Researcher: The target is a Complex 1 LYR protein domain-containing protein from Agaricomycetes.

Target sequence: MASQPTRLRVLALYKELHRLGRDYDPSYNFHGKLRRMFEKNKDLTDEAEIEKAIKFGEYIKNETLALYSLRKYRHLRRMYPPNTKPDS

Starting nanobody, numbered sequentially along the chain: QVQLQESGGGLVQPGGSLRLSCAASGSISSINAMGWYRQTPGNQRELVATIYNEGLELYADSLKGRFTISRENAENTVYLQMNSLKPEDTAIYYCKYAEFYGGAEPLEYWGQGTQVTVSS

Modeller: All the structures and binding outcomes here are computational predictions, and none has been measured.

Researcher: The first round changes the binder's Gly102 to Arg, in CDR3. What happens?

Modeller: The mutation is predicted to be harmless but no help, so the starting design remains the running best. Glycine only grazes the target's Ala48, Glu51 and Lys52. Arginine rests against Ala48 and Glu51, but forms no salt bridge with the glutamate.

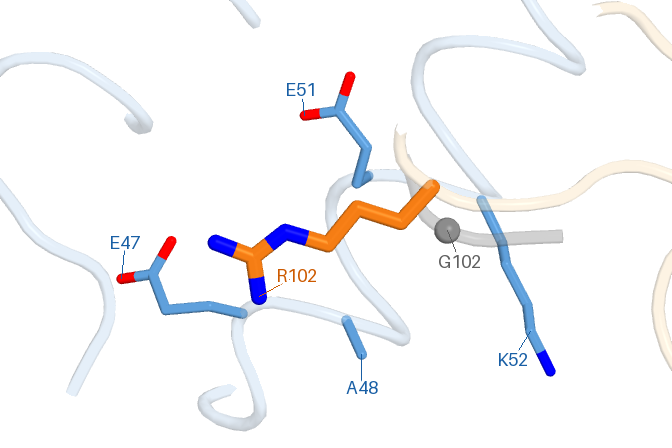
Gly102 to Arg, with the old residue gray, the new one orange, and target Glu47, Ala48, Glu51 and Lys52 blue. The close-ups each come from a single predicted structure, whose polar contacts are dashed; the discussion ignores those that don't recur across predictions.

Researcher: And Gly102 to Pro?

Modeller: The modelled interface improves, making this the running best. Proline packs against target Ala48, Glu51 and Lys52. Its ring also restricts the backbone, which may steady the loop against this helix.

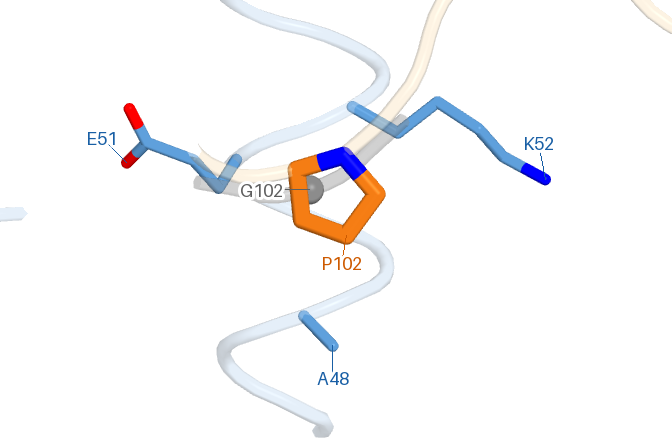
Gly102 to Pro, beside target Ala48, Glu51 and Lys52.

Researcher: What about Tyr52 to Ser, in CDR2?

Modeller: It ranks worse, so tyrosine stays. The ring lies against target Phe56, Tyr59 and Ile60, and the residue hydrogen-bonds to Glu63. The serine variant cannot be placed reliably, probably because so short a side chain neither covers that patch nor reaches the glutamate.

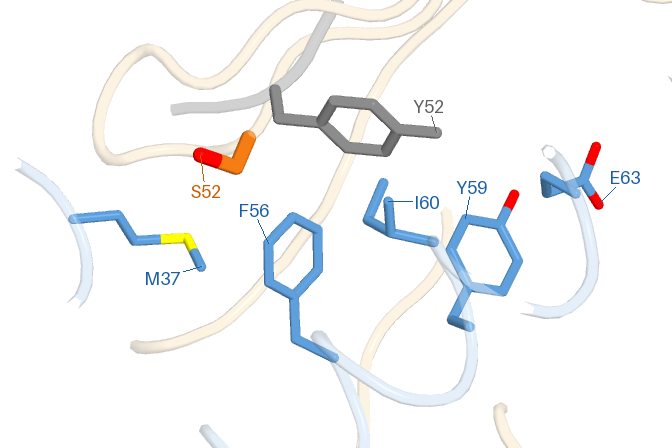
Tyr52 to Ser, with target Phe56, Tyr59, Ile60 and Glu63.

Researcher: How does Thr50 to Ile, also in CDR2, fare?

Modeller: It underperforms in silico and is dropped. Threonine sits against target Glu63 and hydrogen-bonds to it, whereas the variant has no dependable pose. Isoleucine lacks the hydroxyl, so it may leave that carboxylate short of a polar partner.

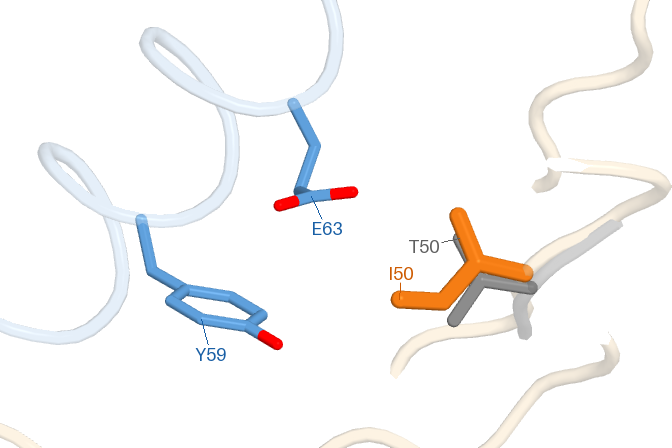
Thr50 to Ile, near target Tyr59 and Glu63.

Researcher: Suppose we combine Asn32 to Tyr in CDR1, Thr50 to Lys and Glu57 to Trp in CDR2, and Gly103 to Gln in CDR3.

Modeller: That scores far below the running best, and none is kept. Thr50 had bonded to target Glu63, and the Glu57 backbone to target Tyr24 and Tyr28, while Asn32 and Gly103 made only glancing contact. Every replacement is larger, so crowding is plausible, but the variant's placement is uncertain and no single mutation can be blamed.

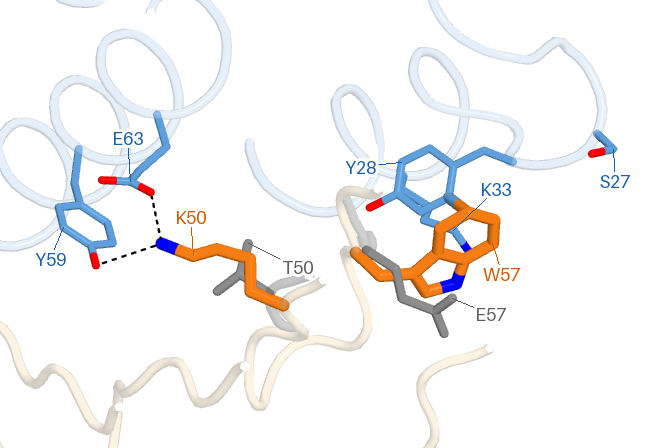
Glu57 to Trp and Thr50 to Lys, with target Tyr28, Lys33, Tyr59 and Glu63.

Researcher: What does Ala104 to Leu do in CDR3?

Modeller: The modelled interface deteriorates sharply, so alanine stays. It only brushes target Lys55, and the leucine variant has no reliable pose. That slight contact does not explain so large a loss.

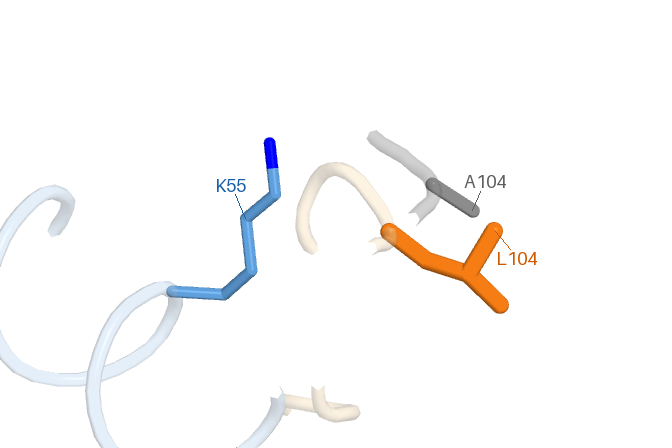
Ala104 to Leu, overlaid on the earlier design's pose beside target Lys55.

Researcher: Next come Asn32 to Ala, Tyr52 to Ala, Glu57 to Lys and Leu58 to Trp, across CDR1 and CDR2.

Modeller: Together they rank far worse and are discarded, with no trustworthy placement. The set removes the Tyr52 ring and enlarges Leu58, which nestled among target Tyr24, Phe30, Thr64 and Leu67. It also reverses the charge at 57 and trims the peripheral Asn32. The earlier serine result makes the lost ring a suspect, though the effects cannot be separated.

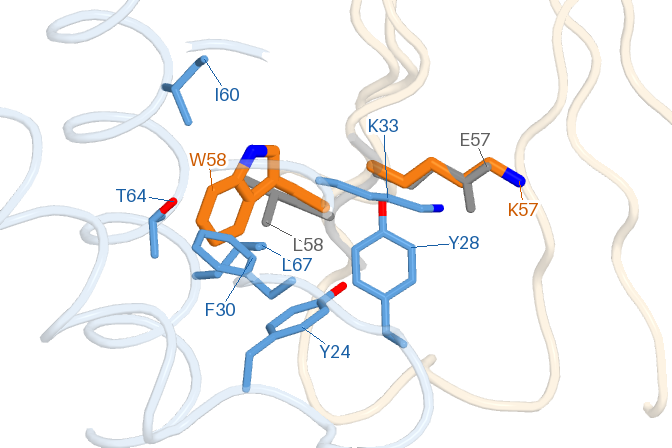
Leu58 to Trp and Glu57 to Lys, overlaid on the earlier pose with target Tyr24, Tyr28, Phe30, Lys33 and Leu67.

Researcher: And Leu58 to Ala and Tyr59 to Leu in CDR2, with Tyr101 to Phe and Glu108 to Gly in CDR3?

Modeller: This set underperforms heavily in silico, leaving the running best unchanged. No convincing pose emerges. Binder Tyr59 had bonded to target Tyr24 through its backbone, while Tyr101 and Glu108 hardly met the target. Alanine at 58 could leave leucine's largely hydrophobic site underfilled, but this round does not isolate it.

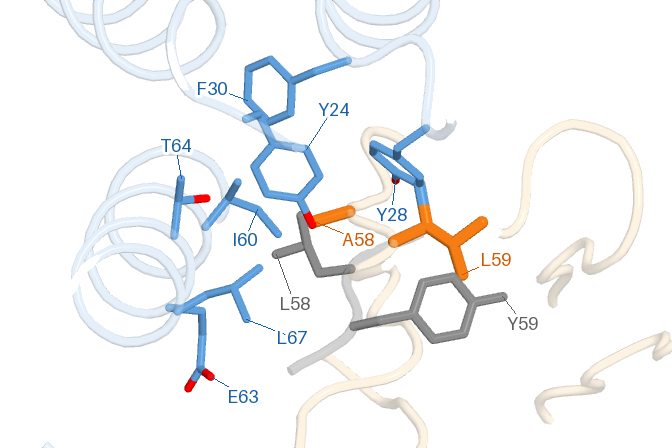
Leu58 to Ala and Tyr59 to Leu, with target Tyr24, Phe30, Thr64 and Leu67.

Researcher: What about Gly55 to Asp, in CDR2?

Modeller: It scores far above the running best and takes its place, with Pro102 retained. Glycine offered a backbone hydrogen bond to target Lys33. Aspartate instead packs against Met37 and forms a salt bridge with Lys40, which the binder's Glu54 gives up. Binder Pro106 and Glu108 also gain contacts with target Tyr59. Extra negative charge plausibly suits this basic stretch, though the gain may partly reflect a wider adjustment.

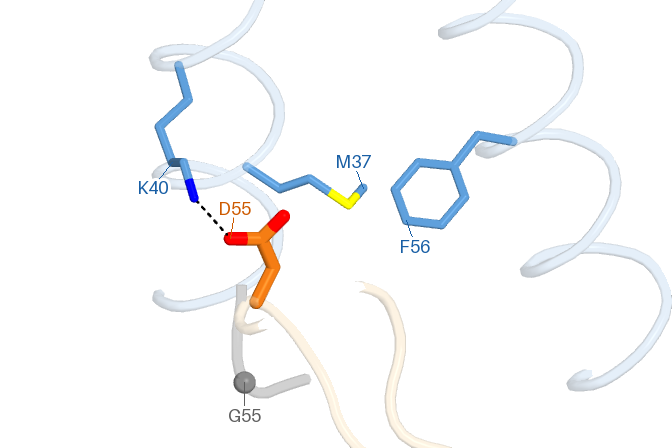
Gly55 to Asp, with target Met37, Lys40 and Phe56.

Researcher: And next door, the binder's Leu56 to Phe?

Modeller: It ranks about the same and is not adopted. Leucine contacts target Tyr28, Phe30 and Ile60. Phenylalanine keeps Phe30 and Ile60 and reaches Lys33, Leu34 and Met37. However, binder Asp55 loses its contacts with Met37 and Lys40, so gains and losses may cancel.

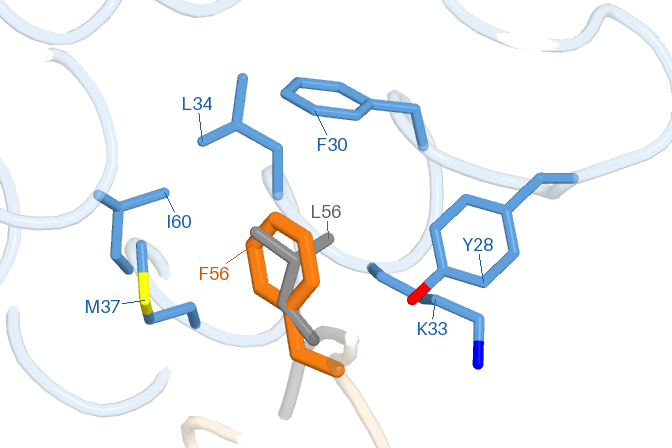
Leu56 to Phe, among target Tyr28, Phe30, Lys33, Leu34, Met37 and Ile60.

Researcher: Back in CDR3, how does Pro102 to Ile compare?

Modeller: It is predicted to be harmful, so proline stays. Both residues lie against target Ala48 and Glu51, so the contacts do not explain the difference. Proline's backbone constraint may be what is missed.

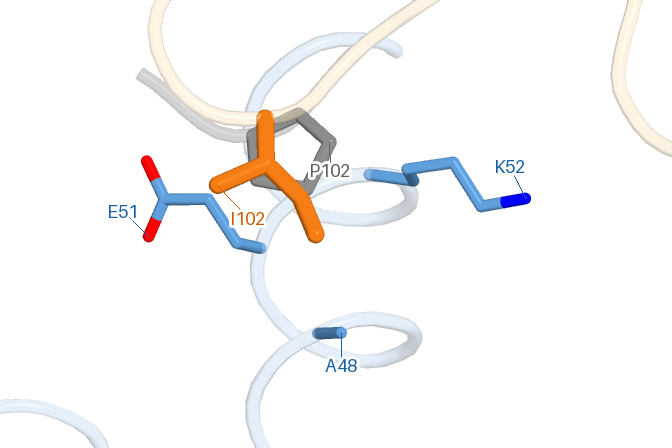
Pro102 to Ile, beside target Ala48, Glu51 and Lys52.

Researcher: What happens with Glu57 to Thr, in CDR2?

Modeller: The design ranks far worse and is set aside. In the running best, glutamate packs against and hydrogen-bonds to target Tyr28, and forms a salt bridge with Lys33. Threonine still hydrogen-bonds to Tyr28 and adds a backbone bond to Tyr24, but loses the packing and the bridge. Binder Asp55 also cedes target Met37 and Lys40 to Glu54. Glutamate's charge and reach probably help position this loop.

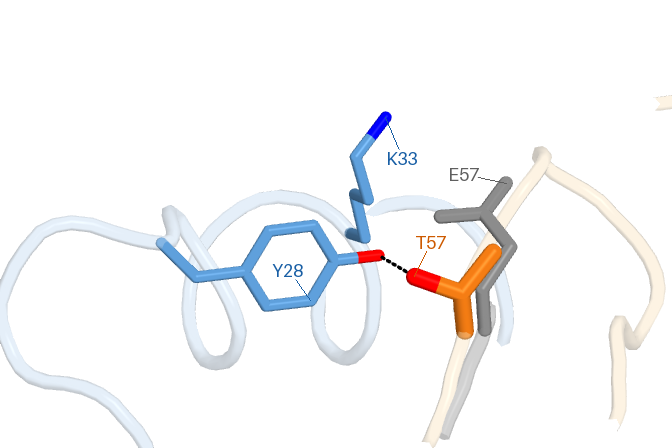
Glu57 to Thr, with target Tyr28 and Lys33.

Researcher: Now take Asn53 to Ser, Leu56 to Phe and Tyr59 to Leu in CDR2, plus Pro102 to Arg.

Modeller: The combination outperforms the running best in silico, and all four are carried forward. Serine gives up asparagine's contact with target Phe56. The binder's new Phe56 keeps leucine's partners, target Tyr28, Phe30 and Ile60, and adds Lys33 and Met37. Leu59 preserves the backbone bond to target Tyr24, and Arg102 meets Ala48 and Glu51 as proline did.

Elsewhere, binder Leu47 and Thr50 gain contacts with target Glu63, while the salt bridges from Asp55 to target Lys40 and from Glu57 to target Lys33 disappear. Broader packing may compensate, but no single mutation earns the credit, and phenylalanine alone was neutral.

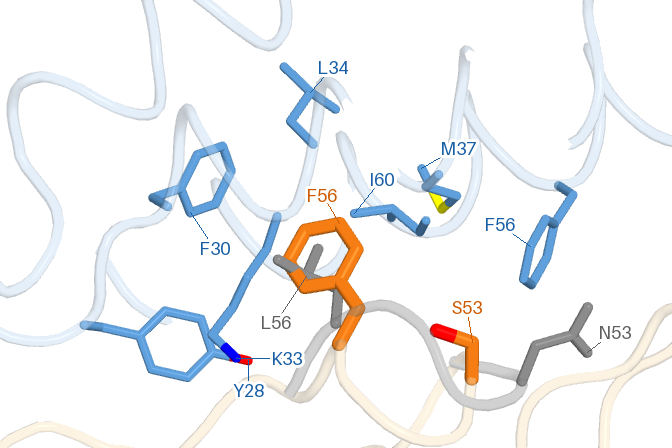
Leu56 to Phe and Asn53 to Ser, with target Tyr28, Phe30, Met37, Phe56 and Ile60.

Researcher: What about the binder's Phe56 to Asp?

Modeller: The modelled interface deteriorates greatly, so phenylalanine is retained. Aspartate loses the ring's packing and merely skims target Lys33. Binder Glu57 stops packing against target Tyr28, and Leu58 and Leu59 lose contacts with Tyr24. A short, charged side chain seems ill suited to this hydrophobic patch, even with a lysine nearby.

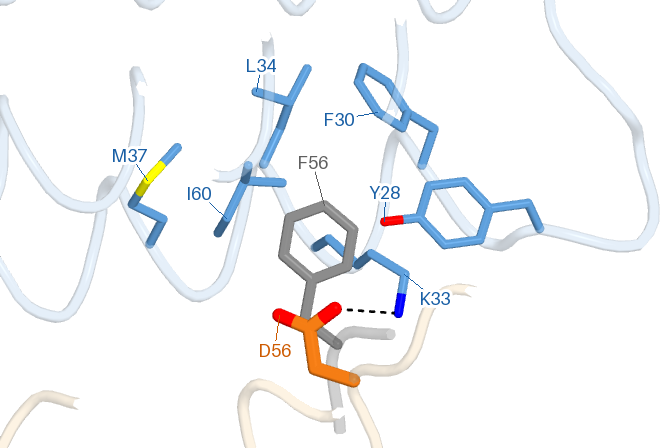
Phe56 to Asp, among target Tyr28, Phe30, Lys33, Met37 and Ile60.

Researcher: And Phe100 to Leu, in CDR3?

Modeller: That is predicted to be very harmful and is not kept. Phenylalanine spans target Lys55, Phe56 and Tyr59, while leucine misses Tyr59. Binder Phe56 also loses target Met37, and Arg102 loses Glu51, although binder Lys96 gains a salt bridge with Glu63. The broad aromatic face probably helps seat CDR3 along the helix.

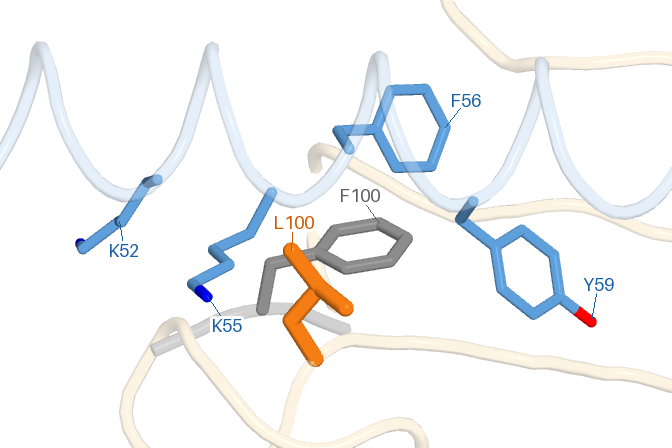
Phe100 to Leu, with target Lys52, Lys55, Phe56 and Tyr59.

Researcher: How about Thr50 to Tyr, Glu57 to Trp and Leu58 to Val in CDR2, with Ala104 to Tyr?

Modeller: They score far below the running best and are dropped. The original residues engaged target Glu63, Tyr28 and the patch around Tyr24 and Leu67, with Ala104 just reaching Lys55. The variant cannot be positioned with confidence. Other single mutations at 50, 57 and 104 each ranked worse, so several changes could contribute.

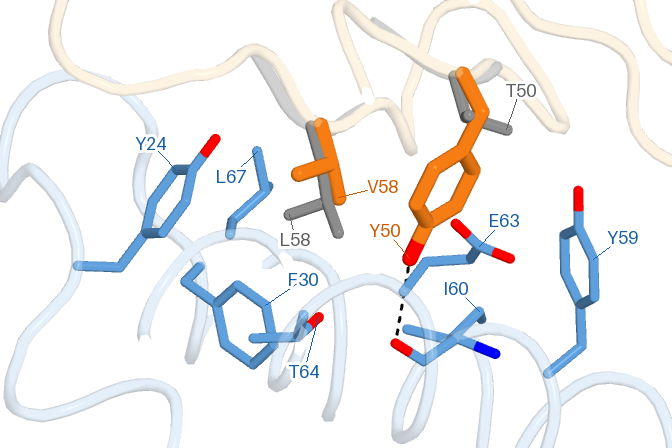
Leu58 to Val and Thr50 to Tyr, with target Tyr24, Phe30, Glu63 and Leu67.

Researcher: And Ala33 to Leu, Phe56 to Tyr, Phe100 to Thr and Ala104 to Thr, across all three CDRs?

Modeller: This ranks far worse, so the running best stands. Ala33 and Phe100 both leaned on target Tyr59, and the variant has no credible pose. Losing the ring at 100 is a likely contributor, given the leucine result. Added bulk at 33 and 104, or a hydroxyl in the hydrophobic site at 56, could also matter.

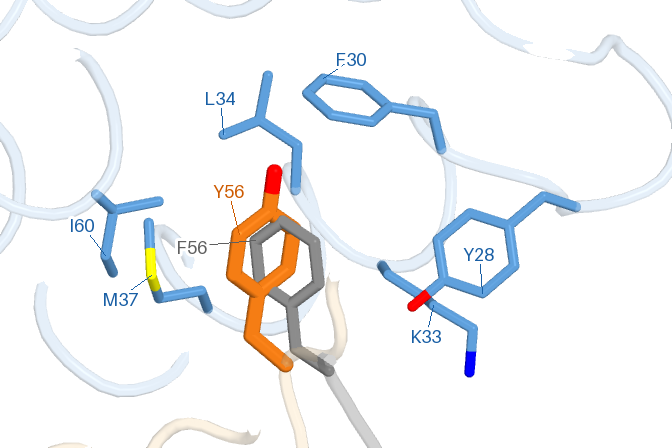
Phe56 to Tyr, among target Tyr28, Phe30, Leu34, Met37 and Ile60.

Researcher: Which design is best overall?

Modeller: The one carrying Asn53 to Ser, Gly55 to Asp, Leu56 to Phe, Tyr59 to Leu and Gly102 to Arg. It ranks far better than the start, and its interface is predicted with confidence.

Final sequence: QVQLQESGGGLVQPGGSLRLSCAASGSISSINAMGWYRQTPGNQRELVATIYSEDFELLADSLKGRFTISRENAENTVYLQMNSLKPEDTAIYYCKYAEFYRGAEPLEYWGQGTQVTVSS

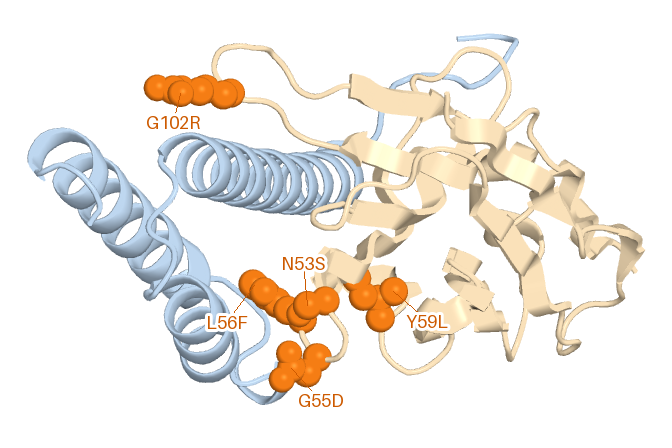
The final complex, with the target pale blue, the binder pale orange and the side chains that differ from the start as orange spheres.

Researcher: So what does this target want from a binder?

Modeller: The predictions favor an interface carried mainly by CDR2, supported by CDR3. Aromatic rings at binder positions 52 and 100 cover the target's Phe56 and Tyr59, while the binder's Tyr37, Thr50 and Tyr52 offer hydroxyls to target Glu63. Position 56 suits a hydrophobic leucine or phenylalanine against target Phe30 and Ile60. Leucine fits at 58, though its replacements appear only in combinations.

They also favor acidic residues toward the target's basic stretch, with aspartate at 55 and glutamate at 57. The pairings can shift: in the final design, Glu54 bridges to target Lys40, Asp55 bridges to Arg36, and Glu57 holds Tyr28. Binder position 59 bonds through its backbone and can accommodate leucine. At 102, proline helps as a single mutation, and arginine is tolerated.

The predictions argue against shrinking the rings at 52 or 100, replacing the hydroxyl at 50 with a nonpolar group, putting aspartate at 56, giving up glutamate at 57, or enlarging Ala104, however little it appears to touch.